# Designing a minibinder against a YorD domain-containing protein

The target is the bacteriophage SP-beta YorD domain-containing protein from Schleiferilactobacillus harbinensis.

Target sequence: MADNELKKVYRTYQTIRPDGTYFALMYWPPDVEVVHPYTTDPIPDELKAKLPFYDWSQLKWIDGSADTLKLQLSQLAAGLKSTGQTAATANTTATDAKTAAEGASSQAEQLQAALLEISDLVLSSTIAKDDTNPVEGGTK

Starting binder sequence: SIVIYPLKSPDYDYLHVEITSKDGKPLTADDVTRAVVAEVLGTDKYAGYEPVMINRDNKTTVFVLLRKRKPPN

This is the structural model for those sequences.
Amino acid sequence: MADNELKKVYRTYQTIRPDGTYFALMYWPPDVEVVHPYTTDPIPDELKAKLPFYDWSQLKWIDGSADTLKLQLSQLAAGLKSTGQTAATANTTATDAKTAAEGASSQAEQLQAALLEISDLVLSSTIAKDDTNPVEGGTK
Amino acid sequence: SIVIYPLKSPDYDYLHVEITSKDGKPLTADDVTRAVVAEVLGTDKYAGYEPVMINRDNKTTVFVLLRKRKPPN
Repeated sequence: MADNELKKVYRTYQTIRPDGTYFALMYWPPDVEVVHPYTTDPIPDELKAKLPFYDWSQLKWIDGSADTLKLQLSQLAAGLKSTGQTAATANTTATDAKTAAEGASSQAEQLQAALLEISDLVLSSTIAKDDTNPVEGGTK
Repeated sequence: SIVIYPLKSPDYDYLHVEITSKDGKPLTADDVTRAVVAEVLGTDKYAGYEPVMINRDNKTTVFVLLRKRKPPN
């Protein structure tokens, strides 16, 4: 705005364009706000002879060669498989814990029933001692 | 196909219009003009915008920058 100079802006692309690049270079008035999918981040000199690709997750240019992207996809696929294996293990552990808890609950129910029977037996034994003294009565 | 990106500045509202050939055929100046008129200049939604810059990226992709002056405040 204050100077007459246009600013360099890159329109970034996530898939290779027909011209073999991941960007289009353009020039904008300096007062225009630059937001996704546009960036003013300059392409580093080390990438100019390669295939510059703007990675929005890192907010920087990276080498977008097919070998580099294939390696990244391979690493992501391996990580996804590992995560899936961990989830399956966790599900098995949770199922085993549920089964154990159900067994413990059943055992607790059986103990309660047995305790009630023992309580009844103790009360009956106490009543029978009283009954042995008087013929006509039990305790109250 | 046409994609329109509204852009901001202190004094102007801008539109960045990306025009890409549907079938891979080269875009002519008439193709670009018809697209901008049909999708932008001929609509009530973008009344008052005027083209200020054209950037031809390649044979099948053209960018048009338009602007409208904001009301004084």

Every structure and every effect described here comes from computer prediction, and none has been measured.

1. The first step makes the mutation Y12R in the binder, and predicted affinity falls. Y12 sits on the second strand and only grazes the target's D31. Arginine might seem a natural partner for that acid, but the variant cannot be placed on the target with confidence. So faint an original contact does little to explain the loss, and we keep the starting design.

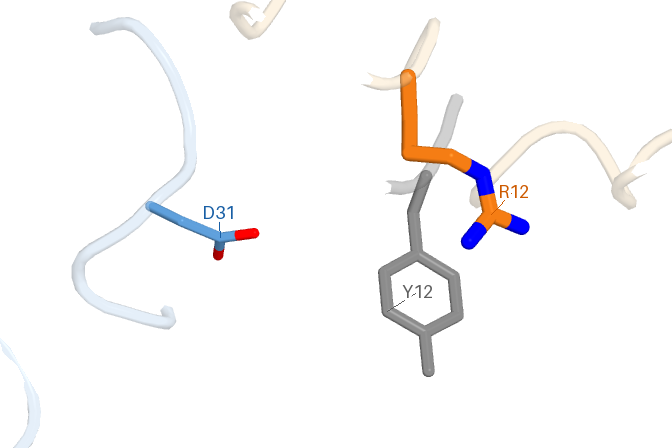
Y12R beside the target's D31, with the old side chain in gray, the new one in orange and target residues in blue. These views use one predicted model apiece and draw its polar contacts as dashes; some don't hold up in repeat predictions, and the text doesn't count them.

2. D11Y and H16W together send predicted affinity down sharply. The binder's D11 is a loop residue with no steady target contact. Its H16, on the second strand, rests against the target's M26, W28 and Y38 and hydrogen-bonds to Y38. No reliable complex emerges for the variant. Tryptophan may be too bulky for that site, although this step cannot separate its effect from that of D11Y.

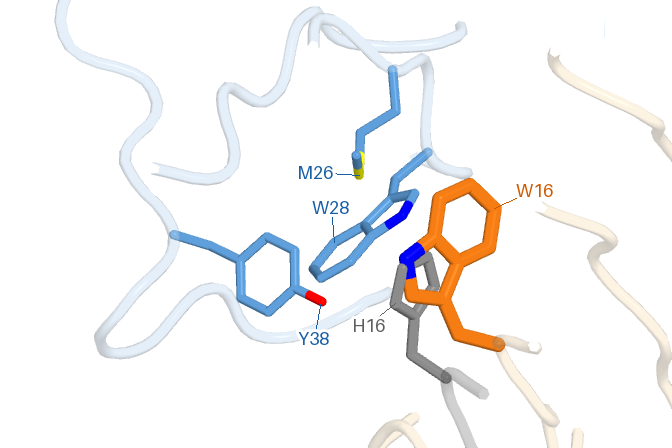
H16W with the target's M26, W28 and Y38.

3. With D57L, predicted affinity drops steeply. On the binder's third strand, D57 forms a salt bridge with the target's R17 and touches A24, while lying near the like-charged D19. Leucine would relieve that repulsion but cannot pair with arginine, and the binder's position becomes uncertain. The salt bridge is probably worth more than the neighboring negative charge costs.

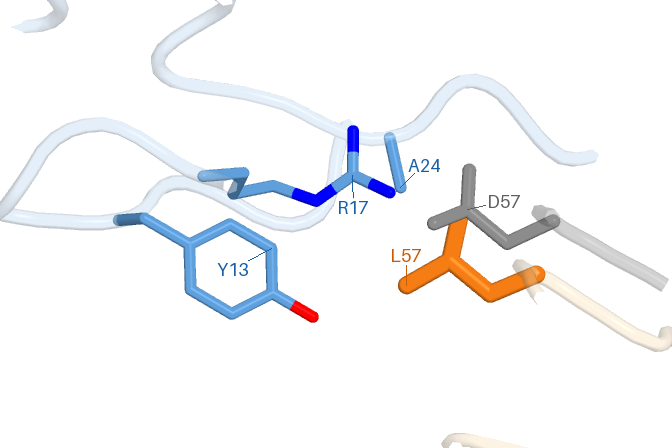
D57L near the target's Y13, R17 and A24.

4. The mutation S9N lowers predicted affinity. S9, in a binder loop, lies against the target's D31 and hydrogen-bonds to it. Asparagine can also donate a hydrogen bond, yet it yields no dependable binding arrangement. Its larger amide group may fit poorly where serine's small hydroxyl sits comfortably. The starting design remains the best design so far.

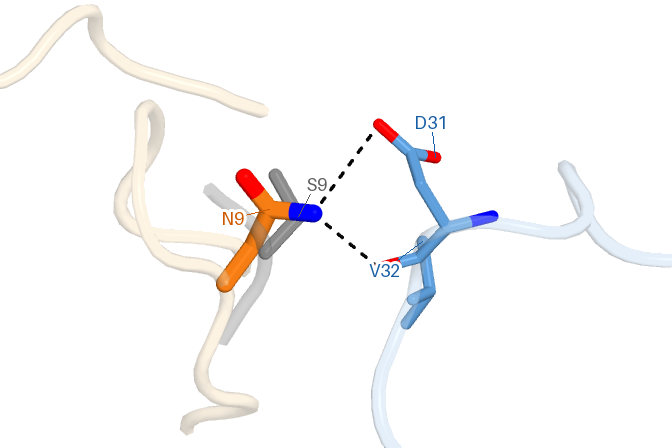
S9N alongside the target's D31 and V32.

5. Next comes H16L, and predicted affinity rises. Leucine keeps histidine's contacts with the target's M26 and Y38 but gives up W28 and the hydrogen bond to Y38. A nonpolar side chain plausibly suits this oily patch better. The neighbors adjust too: the binder's Y5 leaves target P37 and Y38 to lean on R11, its E18 loosens from R11, and its N58 gains a hydrogen bond to target D19. H16L is carried forward.

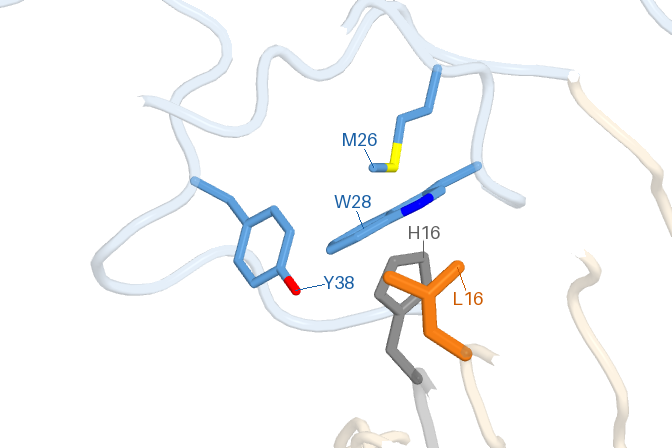
H16L among the target's M26, W28 and Y38.

6. Predicted affinity falls when L7T and K8Q are added on the binder's first strand. L7 nestles against the target's W28, V32 and Y38, whereas threonine retains only V32 and adds a hydrogen bond to the backbone of E33. Q8 preserves K8's backbone-to-backbone hydrogen bond with E33. The binder shifts, and its S9 and Y14 stop hydrogen-bonding to target D31. Lost nonpolar packing is a likely cause, though the mutations are not separated here.

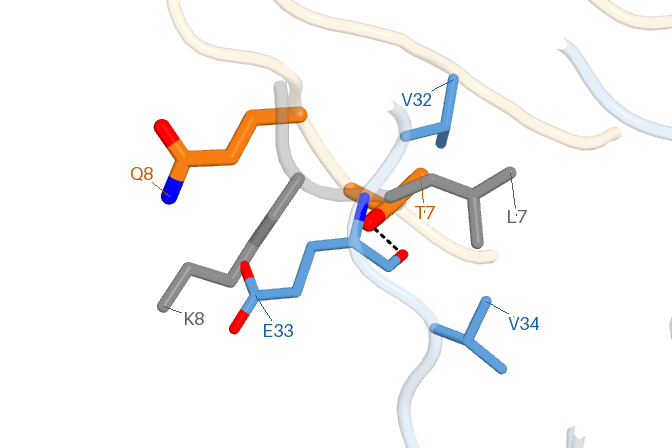
L7T and K8Q with the target's V32, E33 and V34, the old binder laid onto the new pose.

7. The pair Y5W and N55Q leaves predicted affinity essentially unchanged. On the binder's first strand, tryptophan trades tyrosine's hydrogen bond and packing with target R11 for contact with P37 and Y38, including a hydrogen bond to Y38. On the third strand, Q55 keeps asparagine's hydrogen bond to the backbone of target Y27 but lets go of M26. The binder's L16 also reaches target W28. Gains and losses appear to cancel, and the pair is not adopted.

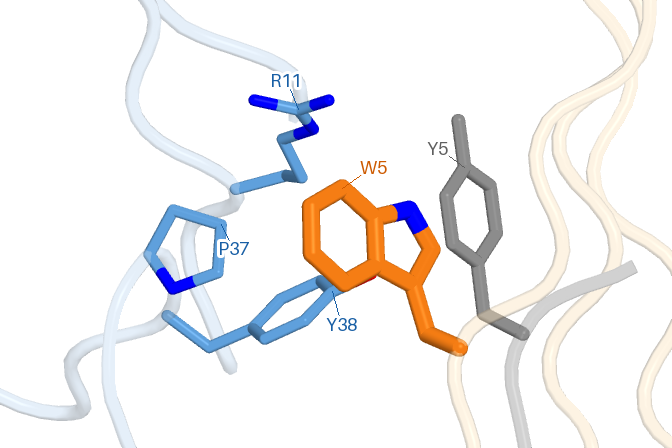
Y5W with the target's R11, P37 and Y38.

8. Combining L7A, P10E and L16F produces a large fall in predicted affinity. The binding geometry becomes uncertain, and each mutation is a suspect. Alanine removes most of the side chain that meets the target's W28, V32 and Y38. Glutamate puts a negative charge in the binder loop that brushes target D31. Phenylalanine brings a rigid ring to the space that leucine fills beside target M26 and Y38.

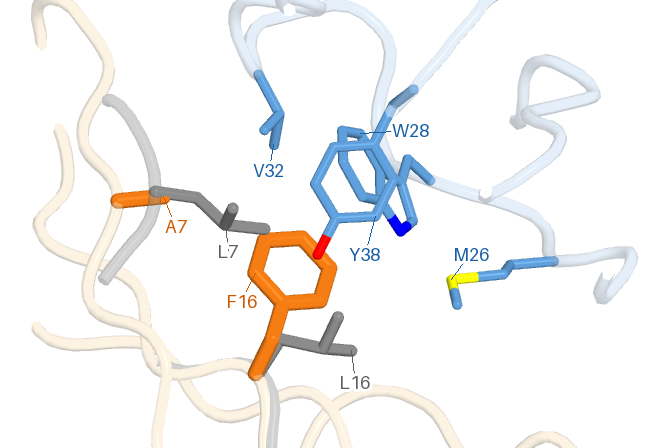
L16F and L7A with the target's M26, W28, V32 and Y38, the variant laid onto the earlier design's pose.

9. Y5E and Y14K cut predicted affinity heavily. The binder's Y5 lies along target R11 and hydrogen-bonds to it, while its Y14, on the second strand, covers target P29, D31 and V32 and hydrogen-bonds to D31. On paper, the new charges complement R11 and D31, but no trustworthy complex is predicted. Charge matching apparently cannot replace the broad surfaces of the rings, at least when both go at once.

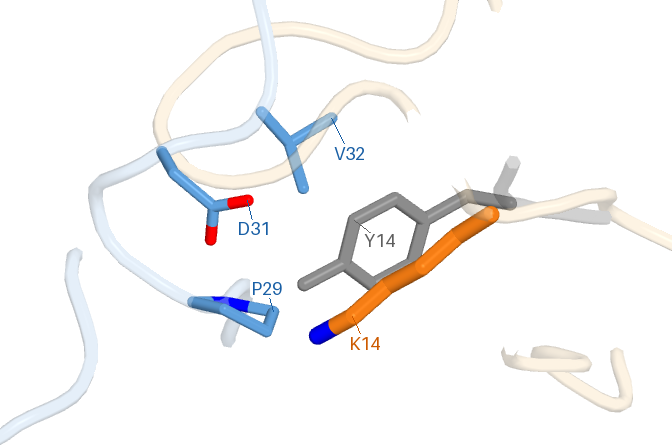
Y14K with the target's P29, D31 and V32, the variant laid onto the earlier design's pose.

10. L7T on its own makes predicted affinity fall a long way. The binder no longer settles convincingly on the target, which suggests that short, polar threonine is a poor substitute for leucine against the target's W28, V32 and Y38. The fall is milder in step 6, so K8Q may cushion it, although the contacts do not show how.

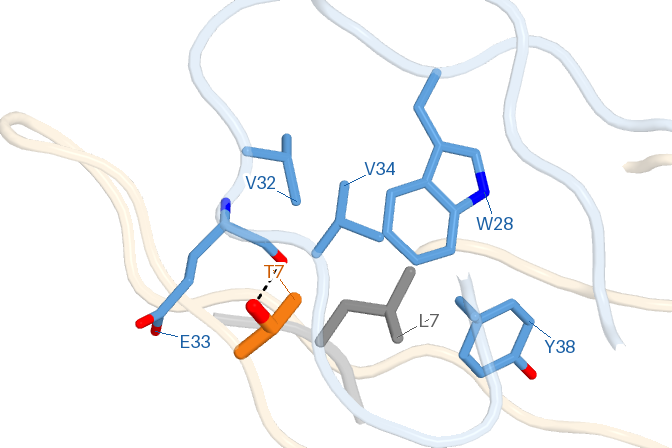
L7T with the target's W28, V32, E33, V34 and Y38.

11. After E18M and N58H, predicted affinity is far lower. In the best design so far, E18 on the second strand makes only glancing contact with the target's R11 and Y13, and the loop residue N58 hydrogen-bonds to target D19. The variant has no well-defined placement. Removing a negative charge near R11 could be responsible, as could disturbing the bond to D19.

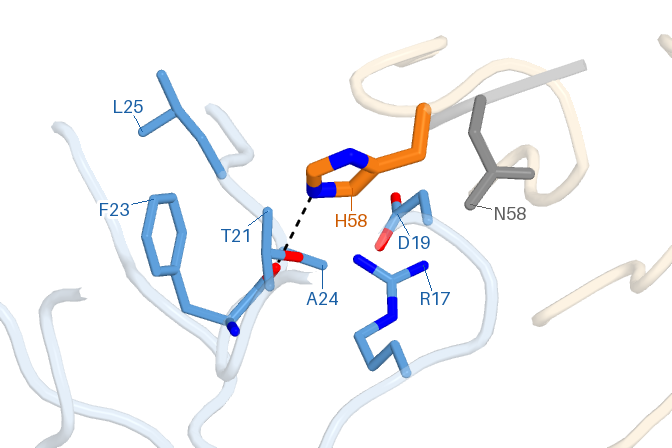
N58H near the target's R17, D19, T21, F23, A24 and L25.

12. Predicted affinity plunges with L7P and L16D. These mutations remove the leucines that together cover the target's M26, W28, V32 and Y38, and the complex can no longer be modelled reliably. Proline lacks a backbone NH and tends to disrupt strands, while aspartate is costly to bury against nonpolar groups. Either could account for the result.

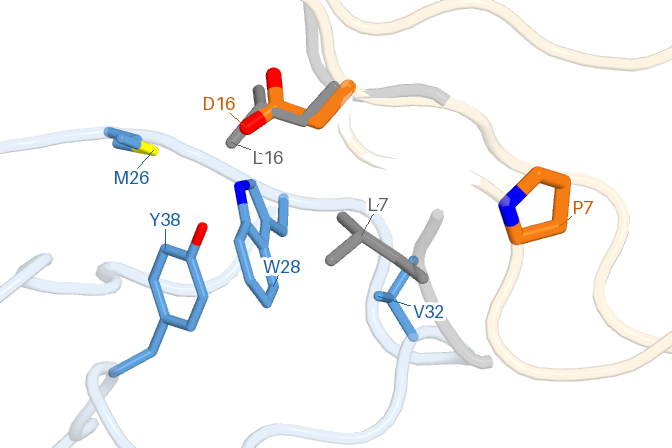
L16D and L7P with the target's M26, W28, V32 and Y38, the variant laid onto the earlier design's pose.

13. Y5W, L16M and N55Q together raise predicted affinity. W5 lies against the target's P37 and Y38 instead of R11, M16 touches M26 and W28 instead of M26 and Y38, and Q55 rests on Y27 while still bonding to its backbone. The binder's F63 also gains contact with target R11. This variant differs from that of step 7 only by L16M, so methionine makes the difference in this setting, perhaps because its flexible chain fits the patch more closely. All three mutations are carried forward.

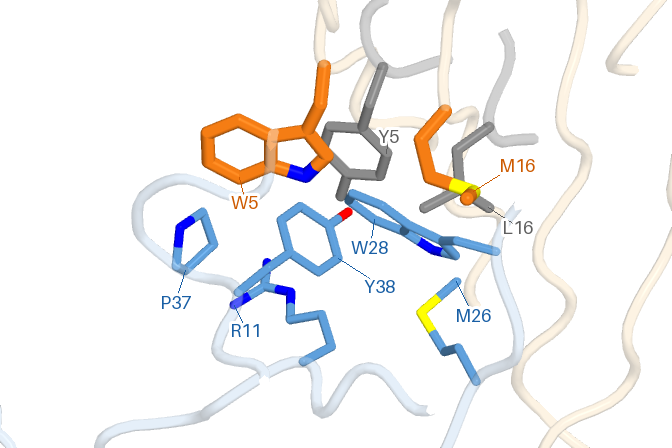
L16M and Y5W with the target's R11, M26, W28, P37 and Y38.

14. The single mutation F63V brings a steep fall in predicted affinity. From the binder's fourth strand, F63 spans the target's R11, A24 and M26, whereas valine scarcely reaches M26. The binder shifts, pulling its W5 off target P37 and Y38 and its M16 off target W28. Valine is nonpolar too, so the missing ingredient seems to be size, with the ring helping to seat the rest of the interface.

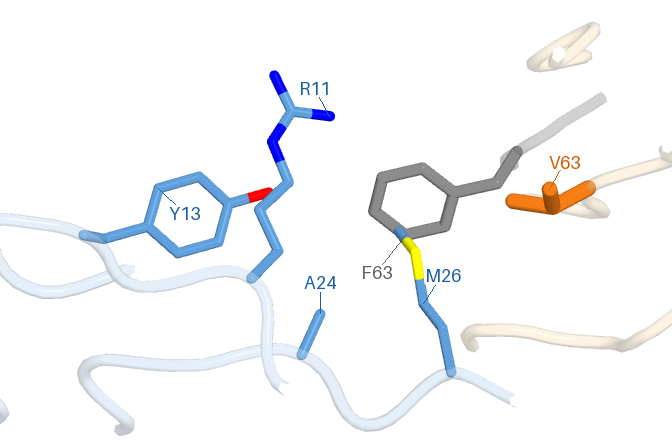
F63V with the target's R11, Y13, A24 and M26.

15. Predicted affinity rises with K8Q and N58K. Q8 keeps the backbone hydrogen bond to the target's E33. N58 has only fleeting contact with target R17 and D19 by this stage, while K58 lies against D19, where its positive charge may help. Elsewhere, the binder's W5 gains contact with target R11, its E18 meets target Y13, and its T61 hydrogen-bonds to target R17. Neither mutation can be credited alone, and both join the best design so far.

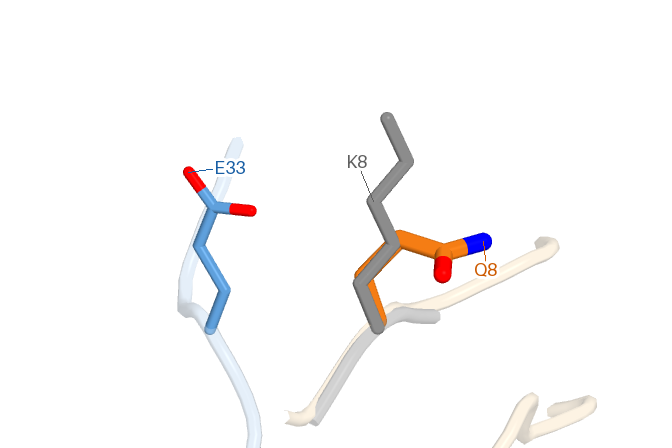
K8Q beside the target's E33.

16. With T61W and F63T, both on the binder's fourth strand, predicted affinity falls. W61 gives up threonine's hydrogen bond to target R17, forms one to Y13, and takes over phenylalanine's contacts with R11, A24 and M26. T63 touches only M26, and the binder's E18 parts from target Y13. The new ring may partly make up for the missing one, but the exchange is a net loss and is dropped.

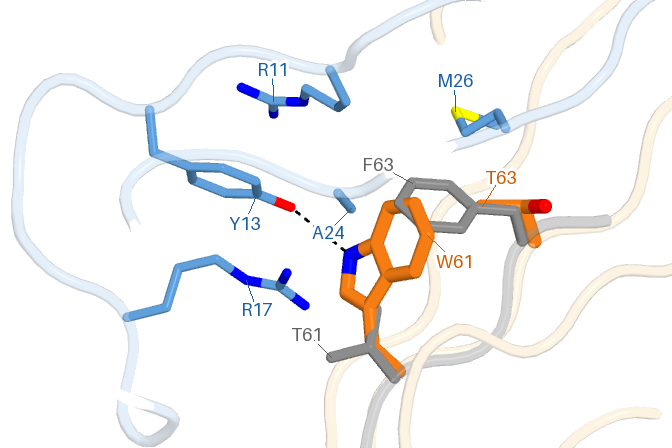
T61W and F63T with the target's R11, Y13, R17, A24 and M26.

The best design overall is the one from step 15, which differs from the start by Y5W, K8Q, H16M, N55Q and N58K. Its predicted affinity is far higher than that of the starting binder, and its interface is modelled with confidence.

Final binder sequence: SIVIWPLQSPDYDYLMVEITSKDGKPLTADDVTRAVVAEVLGTDKYAGYEPVMIQRDKKTTVFVLLRKRKPPN

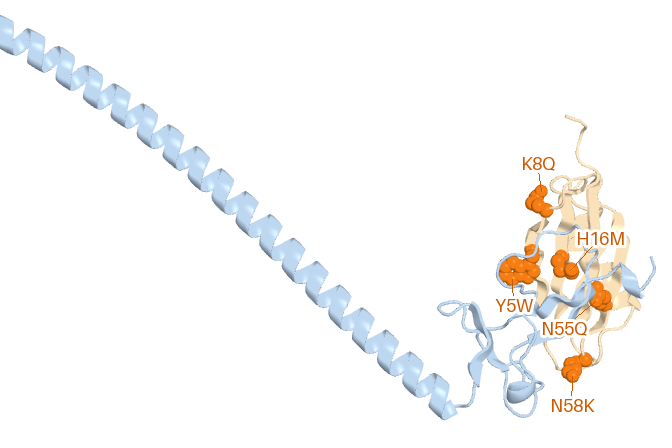
The whole final complex, with the target in pale blue, the binder in pale orange and the side chains that differ from the start as orange spheres.

For this target, the predictions favor a binder that covers the largely nonpolar surface formed by A24, M26, W28, V32, P37 and Y38. On the binder, that means leucine at 7, a flexible nonpolar residue at 16, preferably methionine, and a large ring at 63. Aromatic residues at 5 and 14 appear to suit the surroundings, though these positions are only tested alongside other mutations.

Around this core, the predictions favor keeping the binder's D57 paired with target R17 and its small S9 beside target D31. The best design also has a salt bridge from binder E18 to target R11, binder K58 against target D19, and hydrogen bonds from the binder's Q8 backbone and Q55 to the target backbone at E33 and Y27, respectively. Their individual worth is less certain.

The predictions argue against shrinking the binder's L7 or F63, removing the charge at 57, or replacing Y12 with arginine. With less certainty, they also disfavor bulky rings or an acid at 16, proline in the first strand, and trading an aromatic contact for a charge merely because the opposite charge lies nearby.